Student: The target is a lipoyl-binding domain-containing protein from an Actinomycetota bacterium. Its sequence, possibly just one domain, is: MAIEIRLPALGQTADEMEILSWIKQIGDRVSVAEALLVVETDKAQVEVESPDEGILIKIVAEPGQVLKTGDLVAYLGAEGETV

The starting design is a 94-residue helical minibinder: SRKTLKEVIQEARDQKPEIRKIAKENGGSEKEARIYYRLQFTYAIDQYRADGDKKKVAKSFRENWAKERDSLNPGLQKILDGQLKSIEDQAKSQ

Backbone model:
């Protein structure tokens, strides 16, 4: 079963986050707390860490997109798994 | 030894004011300065990920720049076209 990766709350004043760059690519294995992507708020550039372990099987959010807390950015899963 | 991811991000963060200033000096709007910075940030990350594979970096930069090129003013197009050429030339010599 694929795991949804969603943007976490980054602070009370950060309503919108722009995707700057993905650090991991599709097919990469990730560990808990490993940096997946960097987002930008009005105040800071923040590494978004993975809450789970698995293979990054799909990226939904692309660089330049502006998203909010809770928005889906990616899926983790098993090697070869699709969504 | 190789820079860490945190060092790469910190350097890109420290460079943000100067990078955005360059965009504005070449006719960029605030929106265009944001796009220009994001392209430079991604370039830094791509270099980190590629770990010396300059052809991989060149391919990524070309793709990222192509998505933005037509939306940017001519001054920024000229700079970024030149940057792409330099990156591709370096990749050819690898």
């Amino acid at each position: 079963m694929a795991i949804e990766i969603r943007l976490p709350a980054l602070g009370q004043t950060a309503d919108e986050m722009e995707i700057l760059s993905w650090i991991k690519q599709i097919g990469d294995r990730v560990s808990v707390a490993e940096a997946l992507l960097v987002v930008e708020t009005d105040k800071a550039q923040v590494e978004v860490e993975s809450p789970d372990e698995g293979i990054l099987i799909k990226i939904v959010a692309e660089p330049g997109q502006v998203l909010k807390t809770g928005d889906l950015v990616a899926y983790l899963g098993a090697e070869g798994e699709t969504v | 030894s190789r820079k860490t991811l945190k060092e790469v991000i910190q350097e890109a963060r420290d460079q943000k004011p100067e990078i955005r200033k360059i965009a504005k000096e070449n006719g960029g709007s605030e929106k265009e300065a944001r796009i220009y910075y994001r392209l430079q940030f991604t370039y830094a990350i791509d270099q980190y990920r590629a770990d010396g594979d300059k052809k991989k970096v060149a391919k990524s930069f070309r793709e990222n720049w192509a998505k933005e090129r037509d939306s940017l003013n001519p001054g920024l197009q000229k700079i970024l076209d030149g940057q792409l050429k330099s990156i591709e030339d370096q990749a050819k010599s690898q």

Where does it sit?

Tutor: Its first two helices lie against target strands carrying Glu18, Leu20, Ser21, Val38, Glu40, Gln45 and Glu47, and reach loop residues such as Ile23 and Pro63. Every structure and binding outcome here comes from computation rather than experiment.

Student: Take that design as the incumbent, the best so far. How would you classify the binder mutations Thr42 to Ser with Arg49 to Ala?

Tutor: Strongly detrimental to predicted affinity. On helix 2, Ser42 keeps threonine's hydrogen bond to the target's Leu20 backbone. Ala49, however, gives up arginine's hydrogen bond to the target's Ile23 backbone and its packing against Ile23 and Gln25. That lost bond may matter here, but the mutations aren't separated.

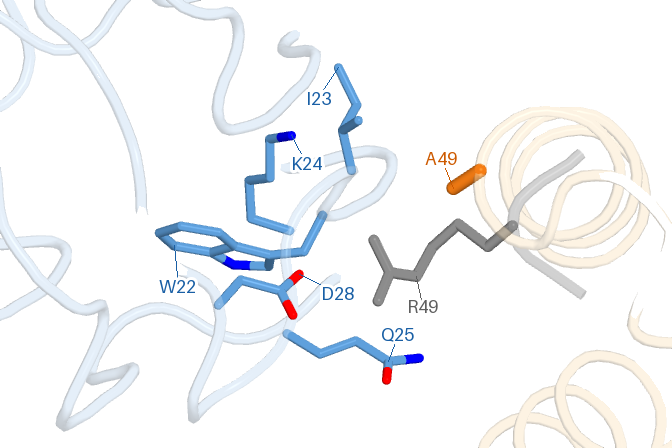
Arg49 to Ala near target Ile23 and Gln25, with the old side chain gray, the new one orange and target residues blue. The close-ups each come from a single predicted structure, whose polar contacts are dashed; the text counts only contacts that most of the models share.

Student: Is Ala12 to Met with Pro74 to Gly an upgrade?

Tutor: Yes, a predicted upgrade, and the new incumbent. Met12 on helix 1 grazes target Gln45, where alanine had no steady contact; position 74 on helix 4 has none either way. Elsewhere, binder Leu5 gains packing with target Glu47, binder Phe41 with target Gln45, and binder Arg13 hydrogen-bonds to the target's Lys43 backbone. The helices may settle better, though neither mutation can take sole credit.

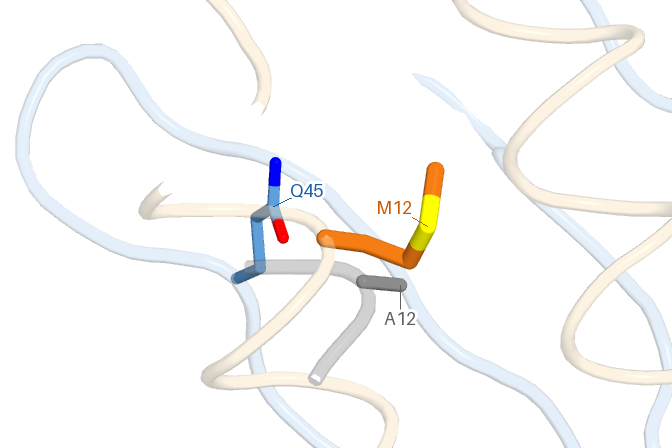
Ala12 to Met beside target Gln45.

Student: How does Glu32 to Asp with Thr42 to His look?

Tutor: Poor; modelled binding deteriorates. Position 32 on helix 2 has no lasting target contact before or after. His42 rests against target Ser21 but loses the hydrogen bond to the Leu20 backbone, suggesting that a small hydroxyl suits this spot better than a ring.

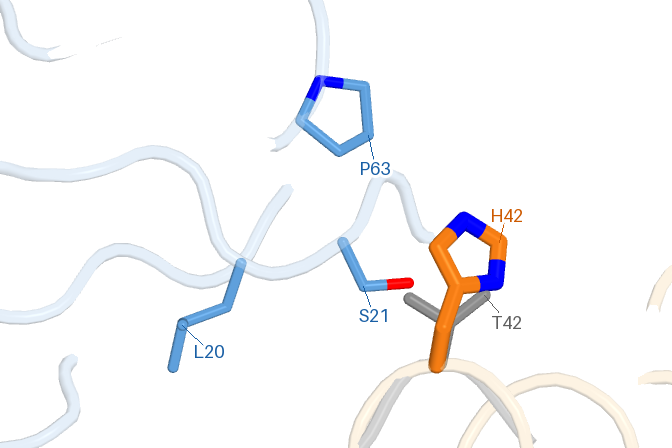
Thr42 to His beside target Leu20, Ser21 and Pro63.

Student: I only have budget for mutants expected to improve binding. Does Tyr37 to Phe with Phe41 to Tyr qualify?

Tutor: It doesn't; predicted binding falls sharply. On helix 2, removing Tyr37's hydroxyl removes its hydrogen bond to target Gln45. Tyr41 still meets target Leu20, Val38 and Gln45, but loses Ser21, and its hydroxyl may fit badly on this largely nonpolar patch. Other losses include binder Arg34's salt bridge to target Glu18.

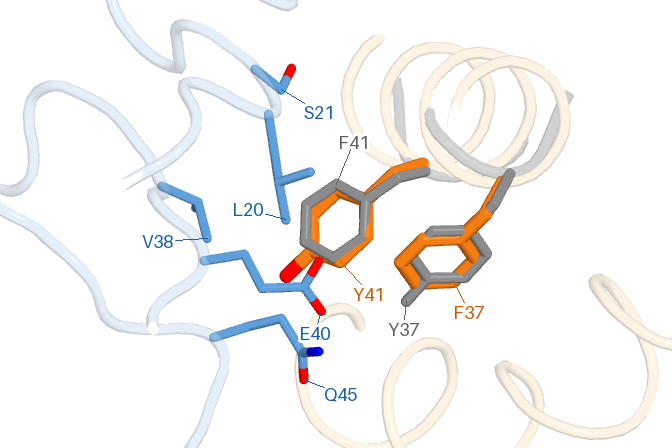
Phe41 to Tyr and Tyr37 to Phe near target Leu20, Val38 and Gln45.

Student: Classify Leu5 to Ser, Arg13 to Thr and Phe41 to Trp: enhancing, neutral or detrimental?

Tutor: Very detrimental, by prediction. Ser5 trades leucine's packing against target Ile23 and Glu47 for a hydrogen bond to Glu47. Thr13 bonds to target Gln45 in place of the Lys43 backbone, while binder Tyr37 loses its bond to that glutamine. The bulkier Trp41 loses target Ser21. The new polar contacts apparently can't repay the disturbed fit.

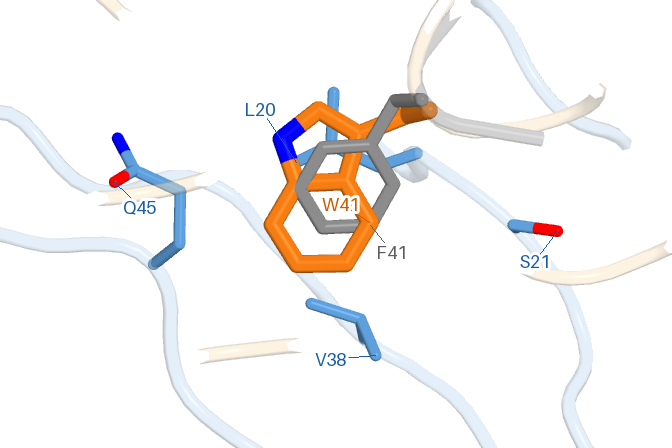
Phe41 to Trp among target Leu20, Ser21, Val38 and Gln45.

Student: Does Lys6 to Asn with Ile45 to Leu improve on the incumbent?

Tutor: No, it's a predicted downgrade. Neutral Asn6 on helix 1 cannot keep lysine's salt bridge to target Glu47. On helix 2, Ile45 sat against target Ser21, whereas leucine only skims Ser21, Trp22 and Ile23. Lost charge, altered branching or both may outweigh the hydrogen bonds gained elsewhere.

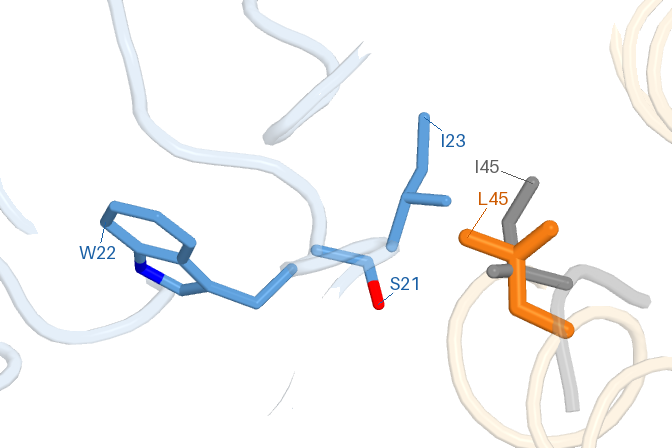
Ile45 to Leu beside target Ser21, Trp22 and Ile23.

Student: How do Lys6 to Glu, Arg38 to Ile and Phe41 to Met look together?

Tutor: Very poor; expected binding deteriorates, and the binder can't be placed reliably. Arg38 on helix 2 had paired with target Glu18 and lain along Leu20, Pro63 and Gly64. Its charge and the binder's Phe41 ring both go, and Glu6 might repel target Glu47, but that is inference from the old contacts.

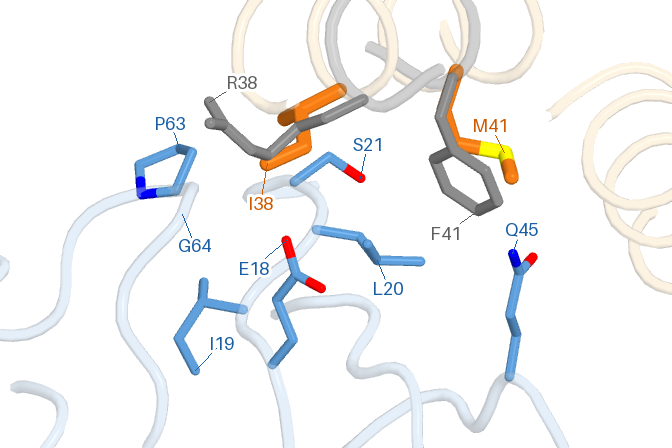
Arg38 to Ile and Phe41 to Met near target Glu18, Leu20 and Pro63.

Student: Would Arg13 to Asn with Thr42 to Ser earn a place in my budget?

Tutor: It would; computed binding goes up, making this the incumbent. Asn13 still leans on target Gln45 without arginine's bond to the Lys43 backbone, and Ser42 preserves the bond to the target's Leu20 backbone. These contacts don't explain the gain, but Ser42, part of an earlier losing pair, is evidently acceptable here.

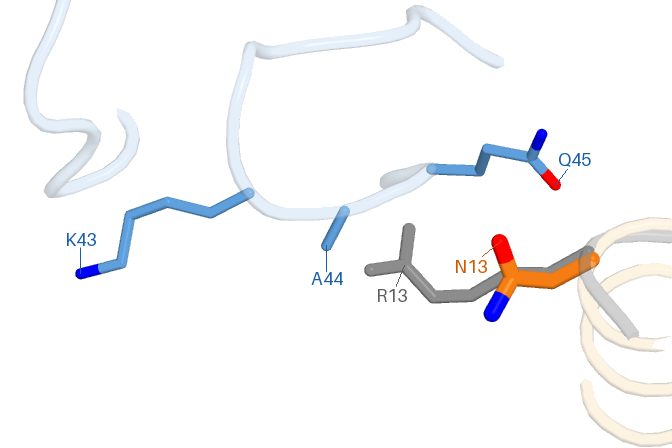
Arg13 to Asn beside target Lys43, Ala44 and Gln45.

Student: How would you classify Asp46 to Ala, Arg49 to Ala and Lys67 to Arg?

Tutor: Enhancing, in the prediction, so all three carry forward. Position 46 on helix 2 has no steady target contact either way. Ala49 gives up packing against target Ile23 and Gln25, while Arg67 on helix 3 brushes target Pro63 as well as Glu62. Binder Ser42 adds a hydrogen bond to target Ser21, and binder Phe41 loses target Gln45.

Student: Why might Ala49 fare differently this time?

Tutor: Arg49 had already lost its bond to the target's Ile23 backbone, so perhaps there was less to sacrifice. Removing binder Asp46 also offsets the lost positive charge near an acidic target. Neither explanation is isolated.

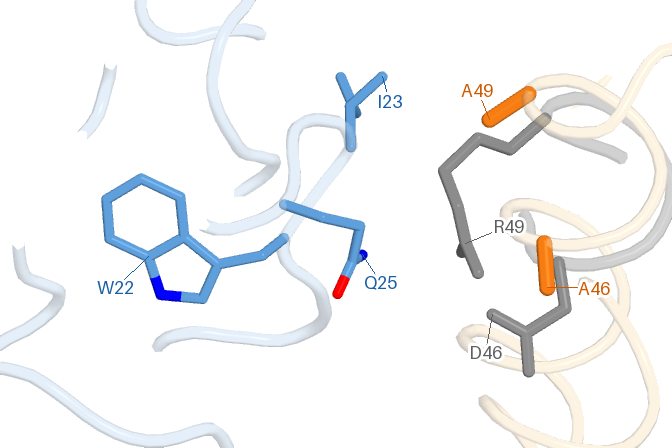
Arg49 to Ala and Asp46 to Ala near target Trp22, Ile23 and Gln25.

Student: Is Lys16 to Leu with Phe41 to Glu an upgrade?

Tutor: No, a steep predicted downgrade, with no dependable binding arrangement. Leucine cannot replace the salt bridge from Lys16 on helix 1 to target Glu40. Glutamate brings a charge where phenylalanine covered target Leu20, Ser21 and Val38, and burying it would probably be costly.

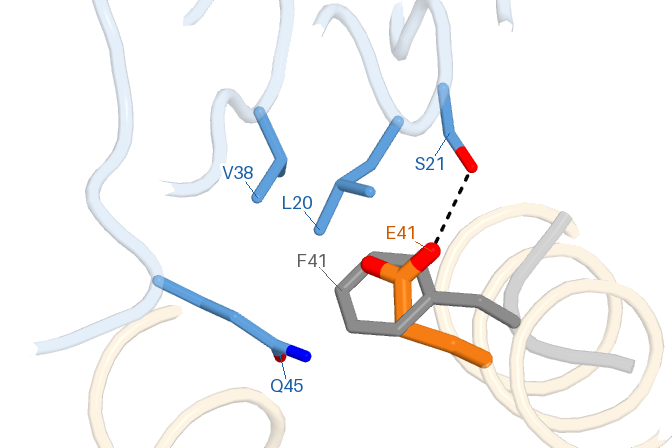
Phe41 to Glu near target Leu20, Ser21 and Val38.

Student: How does Phe41 to Glu look with Asn13 to Thr instead?

Tutor: Very poor; modelled binding drops steeply and the placement is again uncertain. Binder Lys16 is retained this time, which strengthens the suspicion against Glu41, although replacing Asn13 beside target Gln45 could contribute.

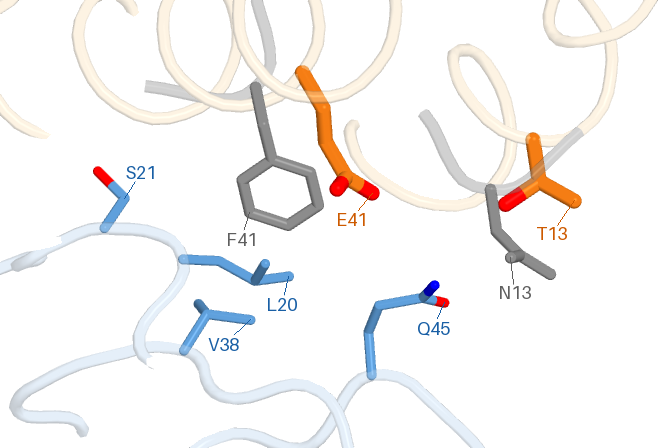
Phe41 to Glu and Asn13 to Thr near target Leu20, Val38 and Gln45.

Student: Does Leu5 to Asn with Ile9 to Lys qualify for my budget?

Tutor: It doesn't; predicted binding goes far down. Asn5 keeps target Ile23 but loses Glu47. Ile9 on helix 1 covered target Val38, Gln45 and Glu47; lysine keeps only Gln45, adding a backbone hydrogen bond, and binder Asn13 loses its packing there. This helix face seems to need nonpolar bulk.

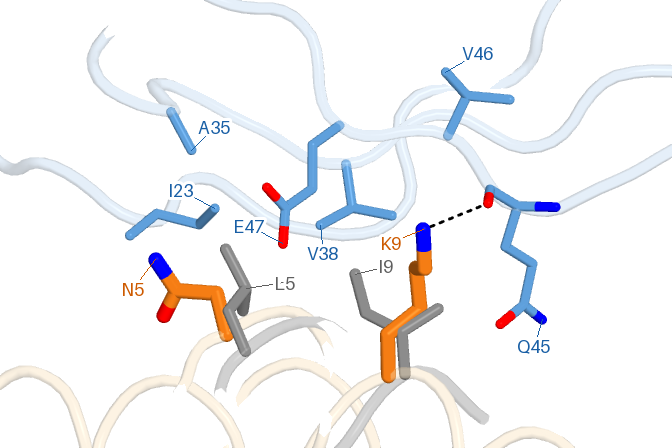
Ile9 to Lys and Leu5 to Asn near target Ile23, Val38, Gln45 and Glu47.

Student: Classify Arg34 to Lys with Arg38 to Phe.

Tutor: Severely detrimental to computed affinity, leaving no trustworthy pose. Arg34 on helix 2 only grazes target Glu18 in the incumbent, whereas binder Arg38 forms the salt bridge. Phenylalanine cannot supply that charge, making it the likelier culprit.

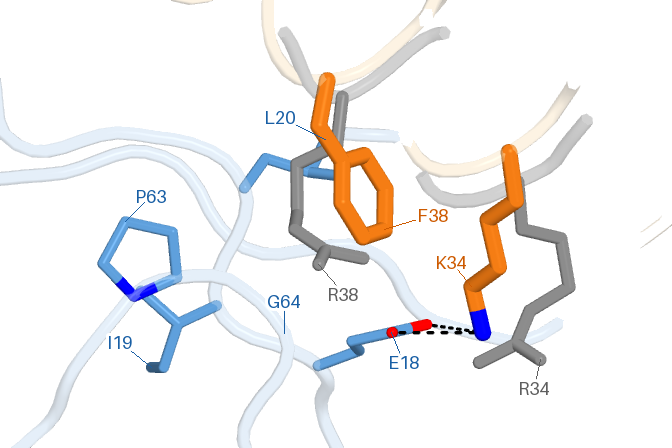
Arg38 to Phe and Arg34 to Lys near target Glu18, Leu20 and Pro63.

Student: Are Ile9 to Thr, Arg34 to Glu and Ile45 to Val an upgrade together?

Tutor: No, a large predicted downgrade, and the new contacts can't be read with confidence. Smaller side chains might loosen position 9 against target Val38 and position 45 against target Ser21 and Ile23. Glu34 could also repel target Glu18.

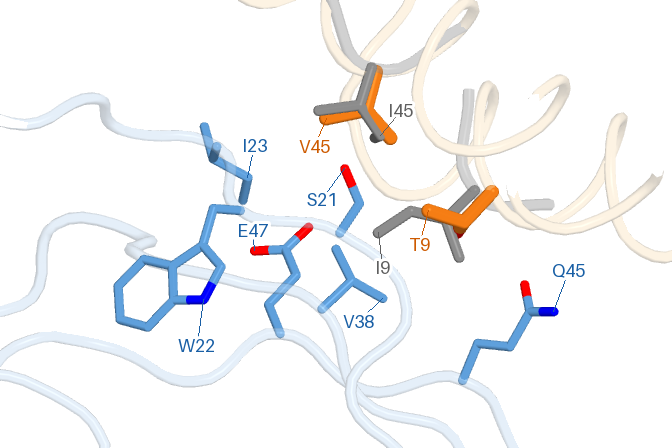
Ile45 to Val and Ile9 to Thr near target Ser21, Ile23 and Val38.

Student: How about Lys6 to His, Arg34 to His and Arg38 to Trp?

Tutor: Very poor; expected binding falls a long way, with no convincing placement. Mostly neutral histidine at 6 and tryptophan at 38 would presumably forfeit the salt bridges to target Glu47 and Glu18. Position 34 has little contact to lose.

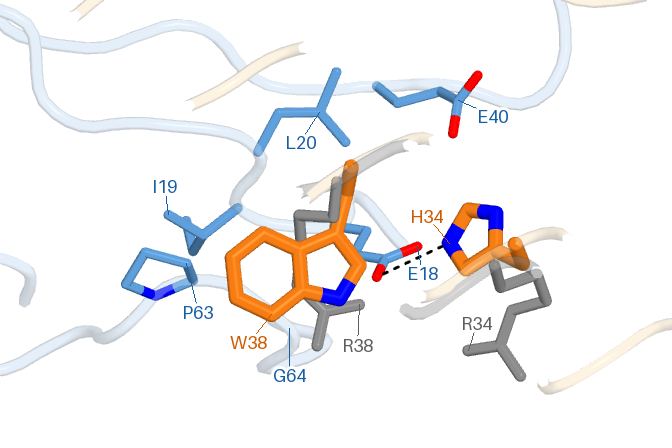
Arg38 to Trp and Arg34 to His near target Glu18, Leu20 and Pro63.

Student: Should my budget cover Leu5 to Arg with Phe41 to Ile?

Tutor: No; predicted binding drops sharply. Arg5 keeps leucine's packing and adds a salt bridge to target Glu47, but Ile41 holds only target Leu20, losing Ser21 and Val38. Binder Ser42 loses its backbone hydrogen bond, and binder Ile45 shifts from target Ser21 and Ile23 to Val38. Losing the ring plausibly unsettles its neighbours by more than the new contacts repay.

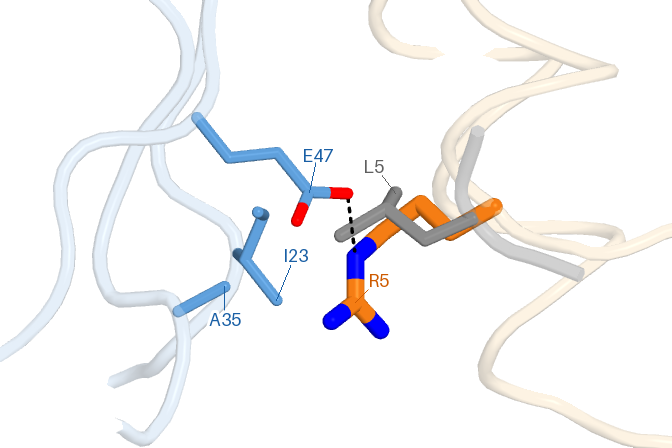
Leu5 to Arg beside target Ile23, Ala35 and Glu47.

Student: Which design comes out best overall?

Tutor: The incumbent carrying Ala12 to Met, Arg13 to Asn, Thr42 to Ser, Asp46 to Ala, Arg49 to Ala, Lys67 to Arg and Pro74 to Gly. It is predicted to bind far better than the start, with a confidently modelled interface. Its sequence is: SRKTLKEVIQEMNDQKPEIRKIAKENGGSEKEARIYYRLQFSYAIAQYAADGDKKKVAKSFRENWARERDSLNGGLQKILDGQLKSIEDQAKSQ

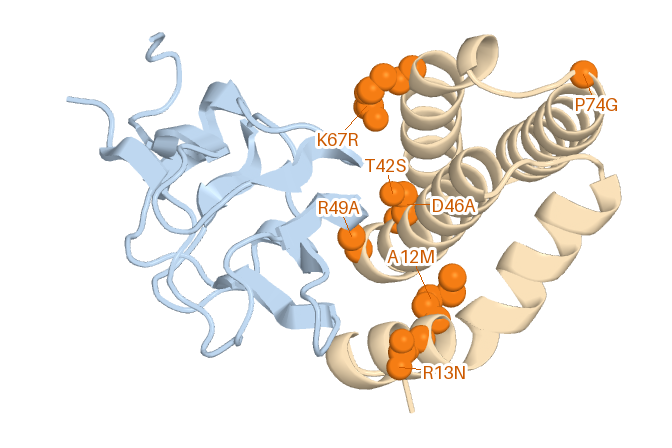
The final complex, with the target pale blue, the binder pale orange and side chains that differ from the start as orange spheres.

Student: What does this target want from a binder?

Tutor: The mutations came in groups, so individual roles are inferred. The predictions favor a nonpolar centre: binder Phe41 over target Leu20, Ser21 and Val38, supported by binder Leu5, Ile9 and Ile45. Around it they favor positive charges, with binder Lys6, Lys16 and Arg38 meeting target Glu47, Glu40 and Glu18 respectively. They also favor hydroxyls: tyrosine at 37 for target Gln45, and serine or threonine at 42 for the target's Leu20 backbone.

The predicted gains leave that pattern intact and mostly alter its edges. Avoid making the centre polar, resizing or removing the ring at 41, or giving up the charges that pair with the target's glutamates.